User: The target is a bacterial protein-tyrosine-phosphatase, and the binder is a nanobody. What site does it cover?

Target: MNILFVCSRNKRRSLTAETIYKNSASYTVRSAGTEPSARIKVTARLIDWAEVVFVMEKKHKQRMFENFQNELSNKEIVVLDIPDDFRYMDEELIEILQTSVDSYFRN

Starting nanobody: QLQLQESGPGLVKPSETLSLTCTVSGGSVLVKYAIDGWIRQPPGKGLEWIGHINYLGTTFYEPSLENRVTISVDTSKNQFSLKLSSVTAADTAVYYCARDDMDTGLEHRGQGTLVTVSS

Predicted complex (target, then binder):
Amino acid sequence: MNILFVCSRNKRRSLTAETIYKNSASYTVRSAGTEPSARIKVTARLIDWAEVVFVMEKKHKQRMFENFQNELSNKEIVVLDIPDDFRYMDEELIEILQTSVDSYFRN
Amino acid sequence: QLQLQESGPGLVKPSETLSLTCTVSGGSVLVKYAIDGWIRQPPGKGLEWIGHINYLGTTFYEPSLENRVTISVDTSKNQFSLKLSSVTAADTAVYYCARDDMDTGLEHRGQGTLVTVSS
Repeated sequence: MNILFVCSRNKRRSLTAETIYKNSASYTVRSAGTEPSARIKVTARLIDWAEVVFVMEKKHKQRMFENFQNELSNKEIVVLDIPDDFRYMDEELIEILQTSVDSYFRN
Repeated sequence: QLQLQESGPGLVKPSETLSLTCTVSGGSVLVKYAIDGWIRQPPGKGLEWIGHINYLGTTFYEPSLENRVTISVDTSKNQFSLKLSSVTAADTAVYYCARDDMDTGLEHRGQGTLVTVSS
């Protein structure tokens, strides 16, 4: 399962998500950001590679559709509603991410 | 006071392995809330991310380079390293080591070192 995690700058939330799932047997994961200053910017190639896209906030989904409407037309996009309140690898963030992702795939 | 300095050969033959080392002073390798890694700038092009390593030793690589790149750490020398195998002329670039602070968003980058791939 190819999963793309997206936030604004790709330094905290989405990078934490990529880190915790890096060695998963079930998922192949990547992360990116919507902002021009992001560590890794979202591209059409990343979107095409992804089978599921998890975004941290609704604004990330909006920003992606503004720039990648065609590439997203048949993509599963899930909004996690995780605010930008956590440091990279914050333990509470890790728990929230694991709960949200595991819940999505069990349903 | 944090400083990063690249070292290694400036000339590498095609098909060989490019090997660079970054020496960290004024701080330690493997710091939580930061990642250490490598970027490069080919002549006339923008910066390209190569990969990074976090405080747990987990490595992340640019997918197009993943089969050829290894980043490692030597904590006893306070260094991290880049190996890029099977180089071609397309790998000629200025190579920078960098620390990206995930809390502040600030990047600490070395001076850069030109590596030329040529017969």

Reply: The site is mostly loops, carrying the target's basic Arg9, Lys11, Arg12, Lys22, Arg39 and Arg87 along with Tyr88 and Met89. Leu15, Glu18 and Thr19 add a helical surface. Every structure and binding verdict here comes from prediction, with nothing measured. Numbering is sequential along each chain, without an antibody scheme.

User: What does the nanobody mutation Asp100 to Gly do?

Reply: This variant ranks far worse than the start. Asp100, in CDR3, forms a salt bridge with the target's Lys11. Glycine gives no reliable model of the complex, plausibly because that charge pairing is gone.

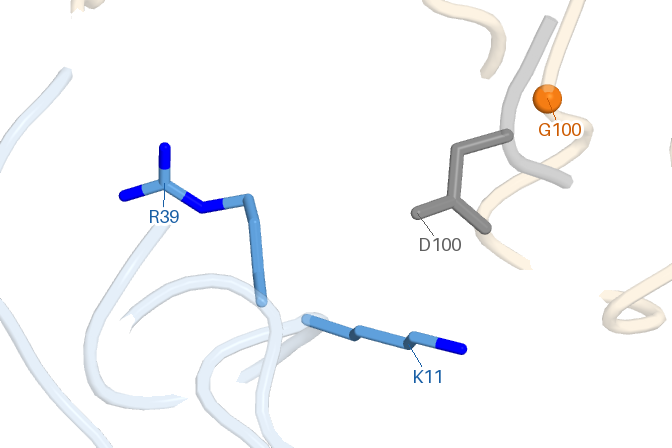
Asp100 to Gly near target Lys11 and Arg39, with the old side chain gray, the new one orange and target residues blue. The close-ups each come from a single predicted structure, whose polar contacts are dashed; only those that persist from model to model count as bonds in the text.

User: And Tyr33 to Arg, in CDR1?

Reply: It is predicted to bind worse. Tyr33 rests against the target's Arg87. The variant's placement is uncertain, but putting two positive charges together may be the problem.

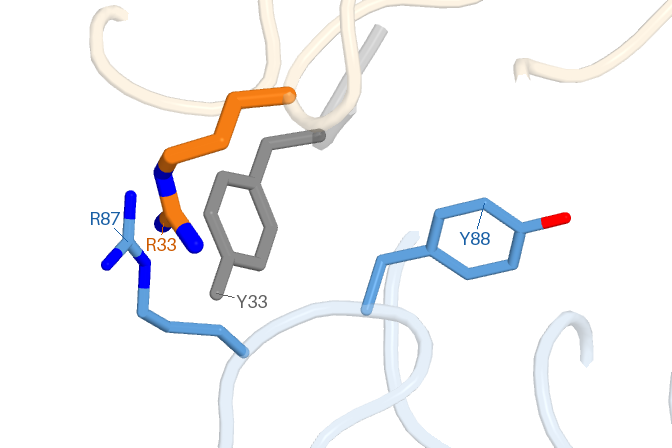
Tyr33 to Arg, overlaid on the earlier design's pose, near target Arg87 and Tyr88.

User: What about His52 to Trp, in CDR2?

Reply: The ranking is essentially unchanged, so the start remains the current lead. Histidine grazes the target's Leu15 and Arg39, and tryptophan only Arg39. The binder's Phe60 trades contact with target Lys22 for Leu15, while its Tyr33 leaves Arg87.

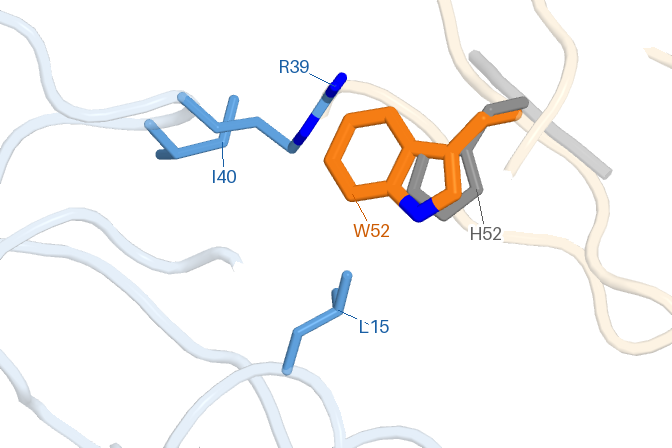
His52 to Trp beside target Leu15, Arg39 and Ile40.

User: How does Asn54 to Tyr fare?

Reply: It ranks far worse. This CDR2 asparagine hydrogen-bonds to the target's Tyr88. The variant cannot be placed confidently, perhaps because a bulky ring cannot reproduce that bond's geometry.

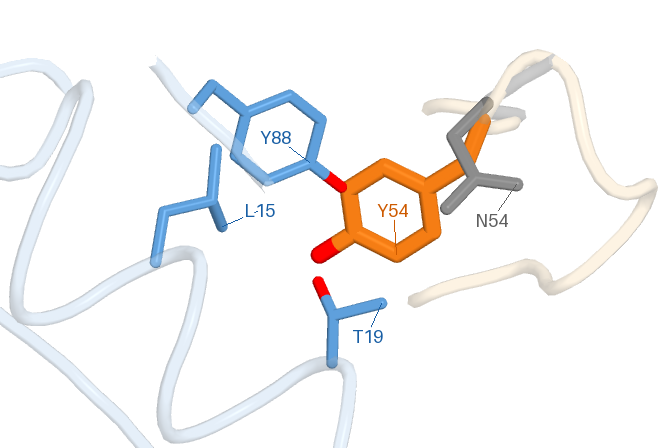
Asn54 to Tyr, overlaid on the earlier design's pose, near target Leu15, Thr19 and Tyr88.

User: What happens with Gly105 to Tyr, in CDR3?

Reply: This variant is predicted to bind far better and becomes the current lead. Glycine offers only a backbone hydrogen bond to the target's Lys11. Tyrosine keeps it, lies against Arg9, Lys11 and Arg12, and hydrogen-bonds to Arg12. An uncharged residue less flexible than glycine may suit this basic loop.

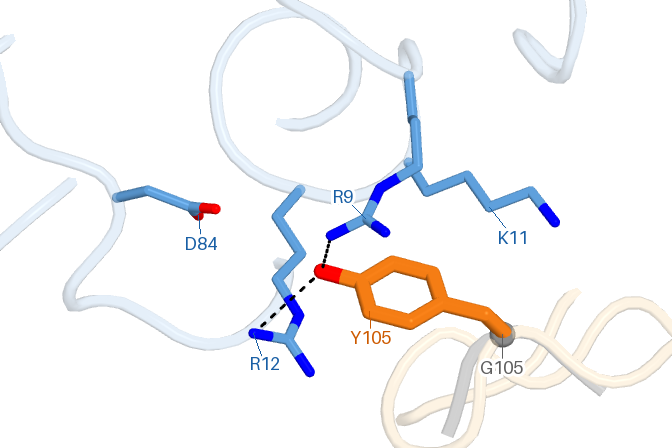
Gly105 to Tyr among target Arg9, Lys11, Arg12 and Asp84.

User: And Phe60 to Tyr, in CDR2?

Reply: It ranks far worse than the current lead. Phe60 sits against the target's Glu18, Thr19 and Lys22. No dependable pose emerges with tyrosine, so poor accommodation of the added hydroxyl is only an inference.

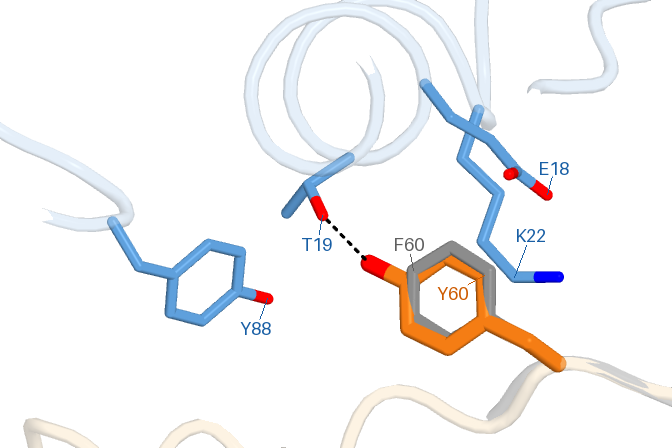
Phe60 to Tyr beside target Glu18, Thr19, Lys22 and Tyr88.

User: What does Asn54 to Gly do?

Reply: Predicted binding is far worse. Glycine has no side chain to bond with the target's Tyr88, and the complex becomes uncertain. Since both larger and smaller replacements fall short, asparagine's particular reach and polarity probably matter.

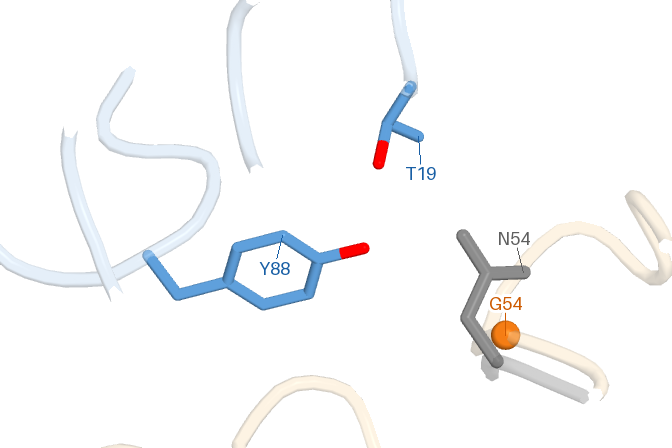
Asn54 to Gly near target Thr19 and Tyr88.

User: How about Tyr105 to Arg?

Reply: That ranks far worse. Tyrosine's contacts with the target's Arg9, Lys11 and Arg12 give way to an unreliable pose. All three are positively charged, so they likely repel another arginine.

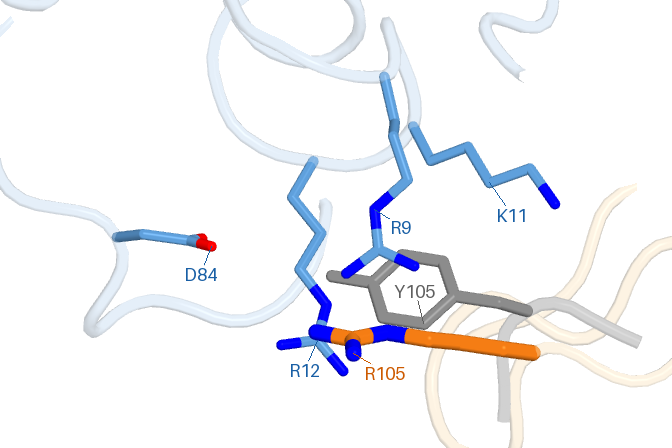
Tyr105 to Arg among target Arg9, Lys11, Arg12 and Asp84.

User: And Thr58 to Asp, in CDR2?

Reply: It is predicted to bind better, and Asp58 joins Tyr105 in the current lead. Both threonine and aspartate lean on the target's Lys22, and the binder's Tyr55 gains contact with target Tyr88. A negative charge near the lysine may help, though no salt bridge is modelled.

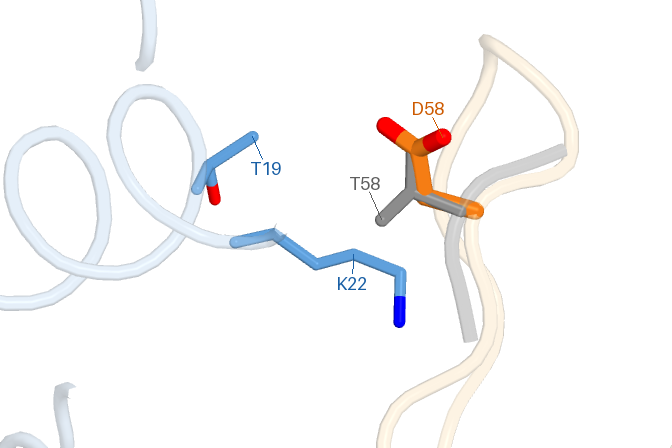
Thr58 to Asp beside target Thr19 and Lys22.

User: What comes of Tyr105 to Asp?

Reply: The variant ranks far worse. Aspartate forms a salt bridge with the target's Arg9 but gives up tyrosine's packing and its hydrogen bonds to Lys11 and Arg12. The binder's Tyr33 also replaces its Tyr55 against target Tyr88. Complementary charge alone seems insufficient here.

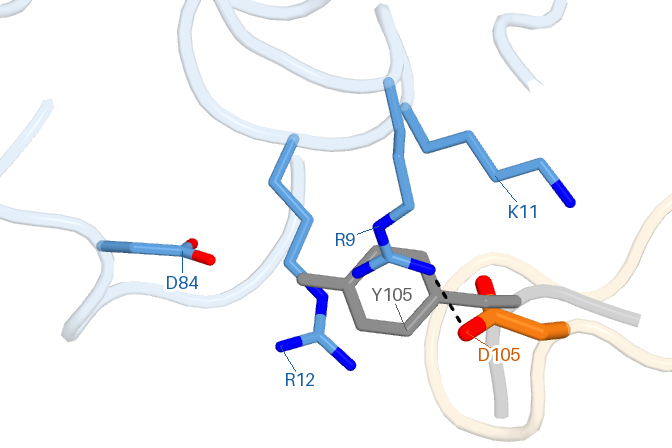
Tyr105 to Asp among target Arg9, Lys11, Arg12 and Asp84.

User: What about Asp103 to Ile, in CDR3?

Reply: It is predicted to bind far worse. Asp103 makes a salt bridge with the target's Arg87 and a backbone hydrogen bond to Arg12. Isoleucine cannot pair charges, which may be why it yields no trustworthy pose.

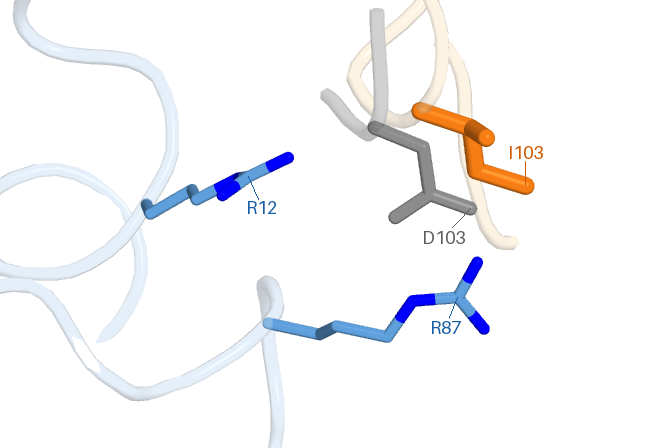
Asp103 to Ile near target Arg12 and Arg87.

User: And Asp103 to Ala?

Reply: This also ranks far worse. Alanine holds no consistent contact, and the binder's Met102 and Tyr105 lose their backbone bonds to target Arg12 and Lys11, respectively. A new salt bridge from binder Glu107 to Lys11 does not compensate. Alanine is small, which points to the missing carboxylate more than to crowding.

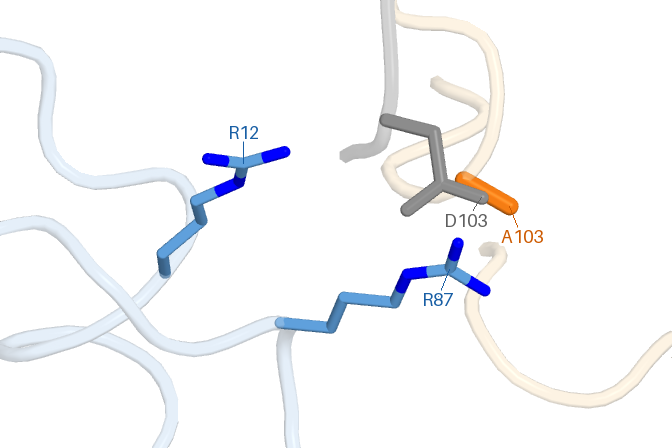
Asp103 to Ala near target Arg12 and Arg87.

User: How does Met102 to Leu fare?

Reply: It ranks better and is carried into the current lead. At this CDR3 position, leucine keeps methionine's contacts with the target's Lys11 and Tyr88 and the backbone bond to Arg12, while also reaching Leu15. Its branched shape may fit that nonpolar surface more snugly.

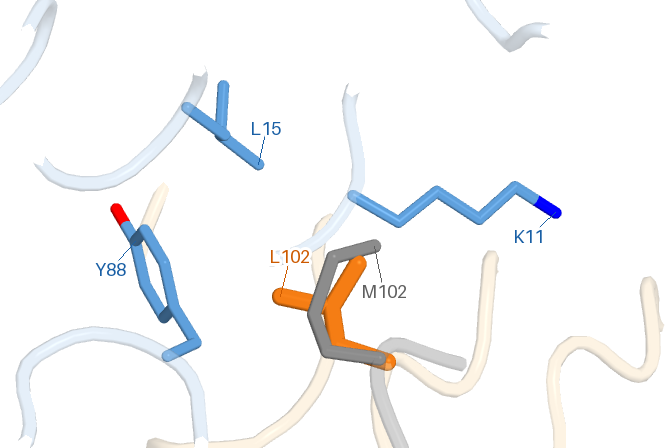
Met102 to Leu beside target Lys11, Leu15 and Tyr88.

User: What does Tyr105 to Pro do?

Reply: Predicted binding is about the same, and the current lead keeps tyrosine. Proline only brushes the target's Lys11. The binder's Leu102 and Asp103 lose their backbone bonds to target Arg12, and its Ile35 leaves Leu15, but its Asp101 and Thr104 gain backbone bonds to Lys11. Proline may favor another loop shape that offsets the losses, so tyrosine's contacts appear replaceable.

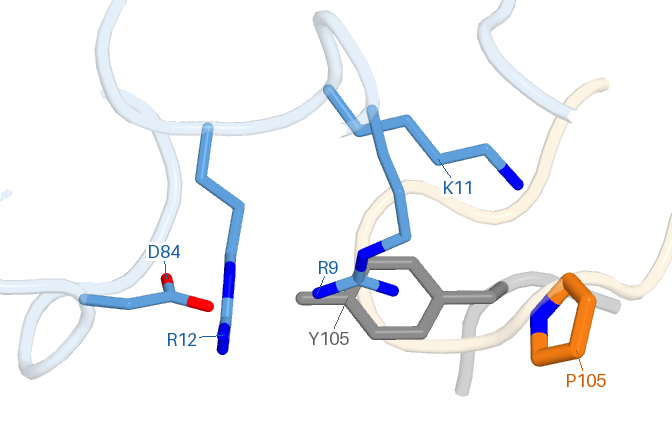
Tyr105 to Pro among target Arg9, Lys11, Arg12 and Asp84.

User: And Asp103 to Trp?

Reply: It ranks far worse. Tryptophan keeps the backbone bond to the target's Arg12 and lies against Arg12 and Arg87, but the salt bridge disappears. Binder Ile35 also loses target Leu15, and binder Tyr105 its backbone bond to Lys11. Added packing apparently cannot replace the charge.

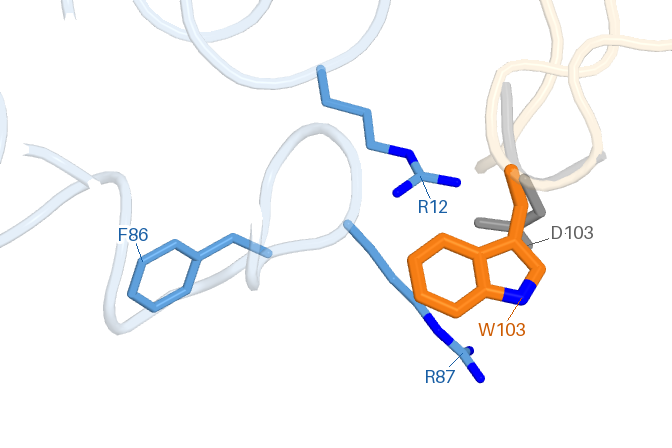
Asp103 to Trp near target Arg12, Phe86 and Arg87.

User: What about Tyr55 to Ile, in CDR2?

Reply: This variant is predicted to bind worse. Tyrosine touches the target's Tyr88 and Met89, whereas isoleucine finds no lasting contact, and binder Ile35 comes off target Leu15. The shorter side chain probably lacks the ring's reach.

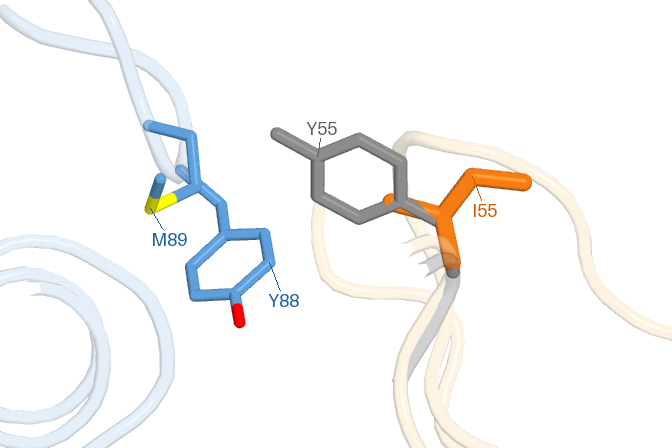
Tyr55 to Ile beside target Tyr88 and Met89.

User: How does Phe60 to Asn do?

Reply: It ranks far worse. Asparagine touches and hydrogen-bonds to the target's Glu18 and Lys22 but loses Thr19. The binder gains other polar links, from His52 to target Glu18, Tyr61 to Arg30 and Glu62 to Arg45. However, its Asn54 loses the bond to target Tyr88, and its Tyr55 leaves Met89. The phenyl ring may position CDR2 in a way that extra polar contacts cannot.

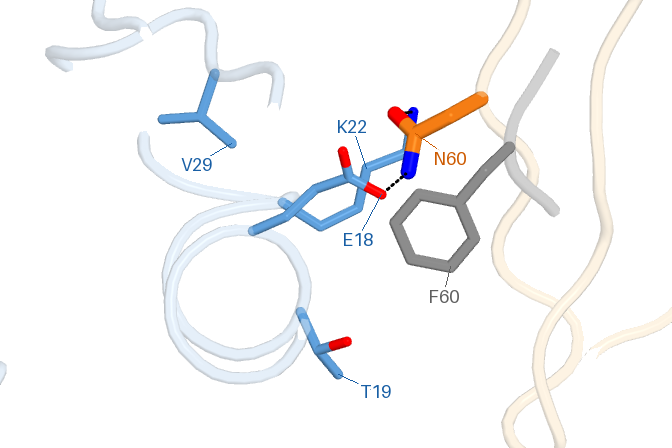
Phe60 to Asn beside target Glu18, Thr19, Lys22 and Val29.

User: Which design ranks best overall?

Reply: The one combining Thr58 to Asp, Met102 to Leu and Gly105 to Tyr. It is predicted to bind far better than the start, with a confidently modelled interface.

Final nanobody: QLQLQESGPGLVKPSETLSLTCTVSGGSVLVKYAIDGWIRQPPGKGLEWIGHINYLGDTFYEPSLENRVTISVDTSKNQFSLKLSSVTAADTAVYYCARDDLDTYLEHRGQGTLVTVSS

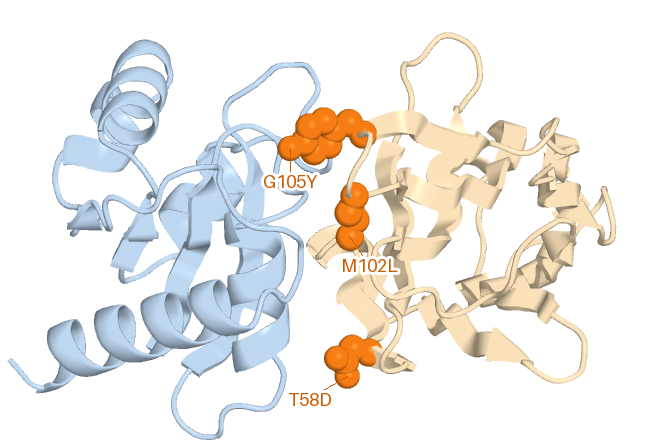
The whole final complex, with the target pale blue, the binder pale orange and side chains that differ from the start as orange spheres.

User: What does this target want from a binder?

Reply: The predictions favor acidic side chains at particular basic residues: binder Asp100 at target Lys11, Asp103 at Arg87 and Asp58 near Lys22. They also favor a close fit around the helical surface and Tyr88. There, binder Phe60 covers target Glu18, Thr19 and Lys22, Leu102 spans Lys11, Leu15 and Tyr88, Asn54 hydrogen-bonds to Tyr88, and Tyr55 reaches Tyr88 and Met89. At binder position 105, uncharged tyrosine or proline is preferred.

On the binder, the predictions argue against removing the charges at 100 and 103, resizing Asn54, making Phe60 more polar or trading Tyr55's ring for isoleucine. They also disfavor arginine at 33, and glycine or either charge at 105.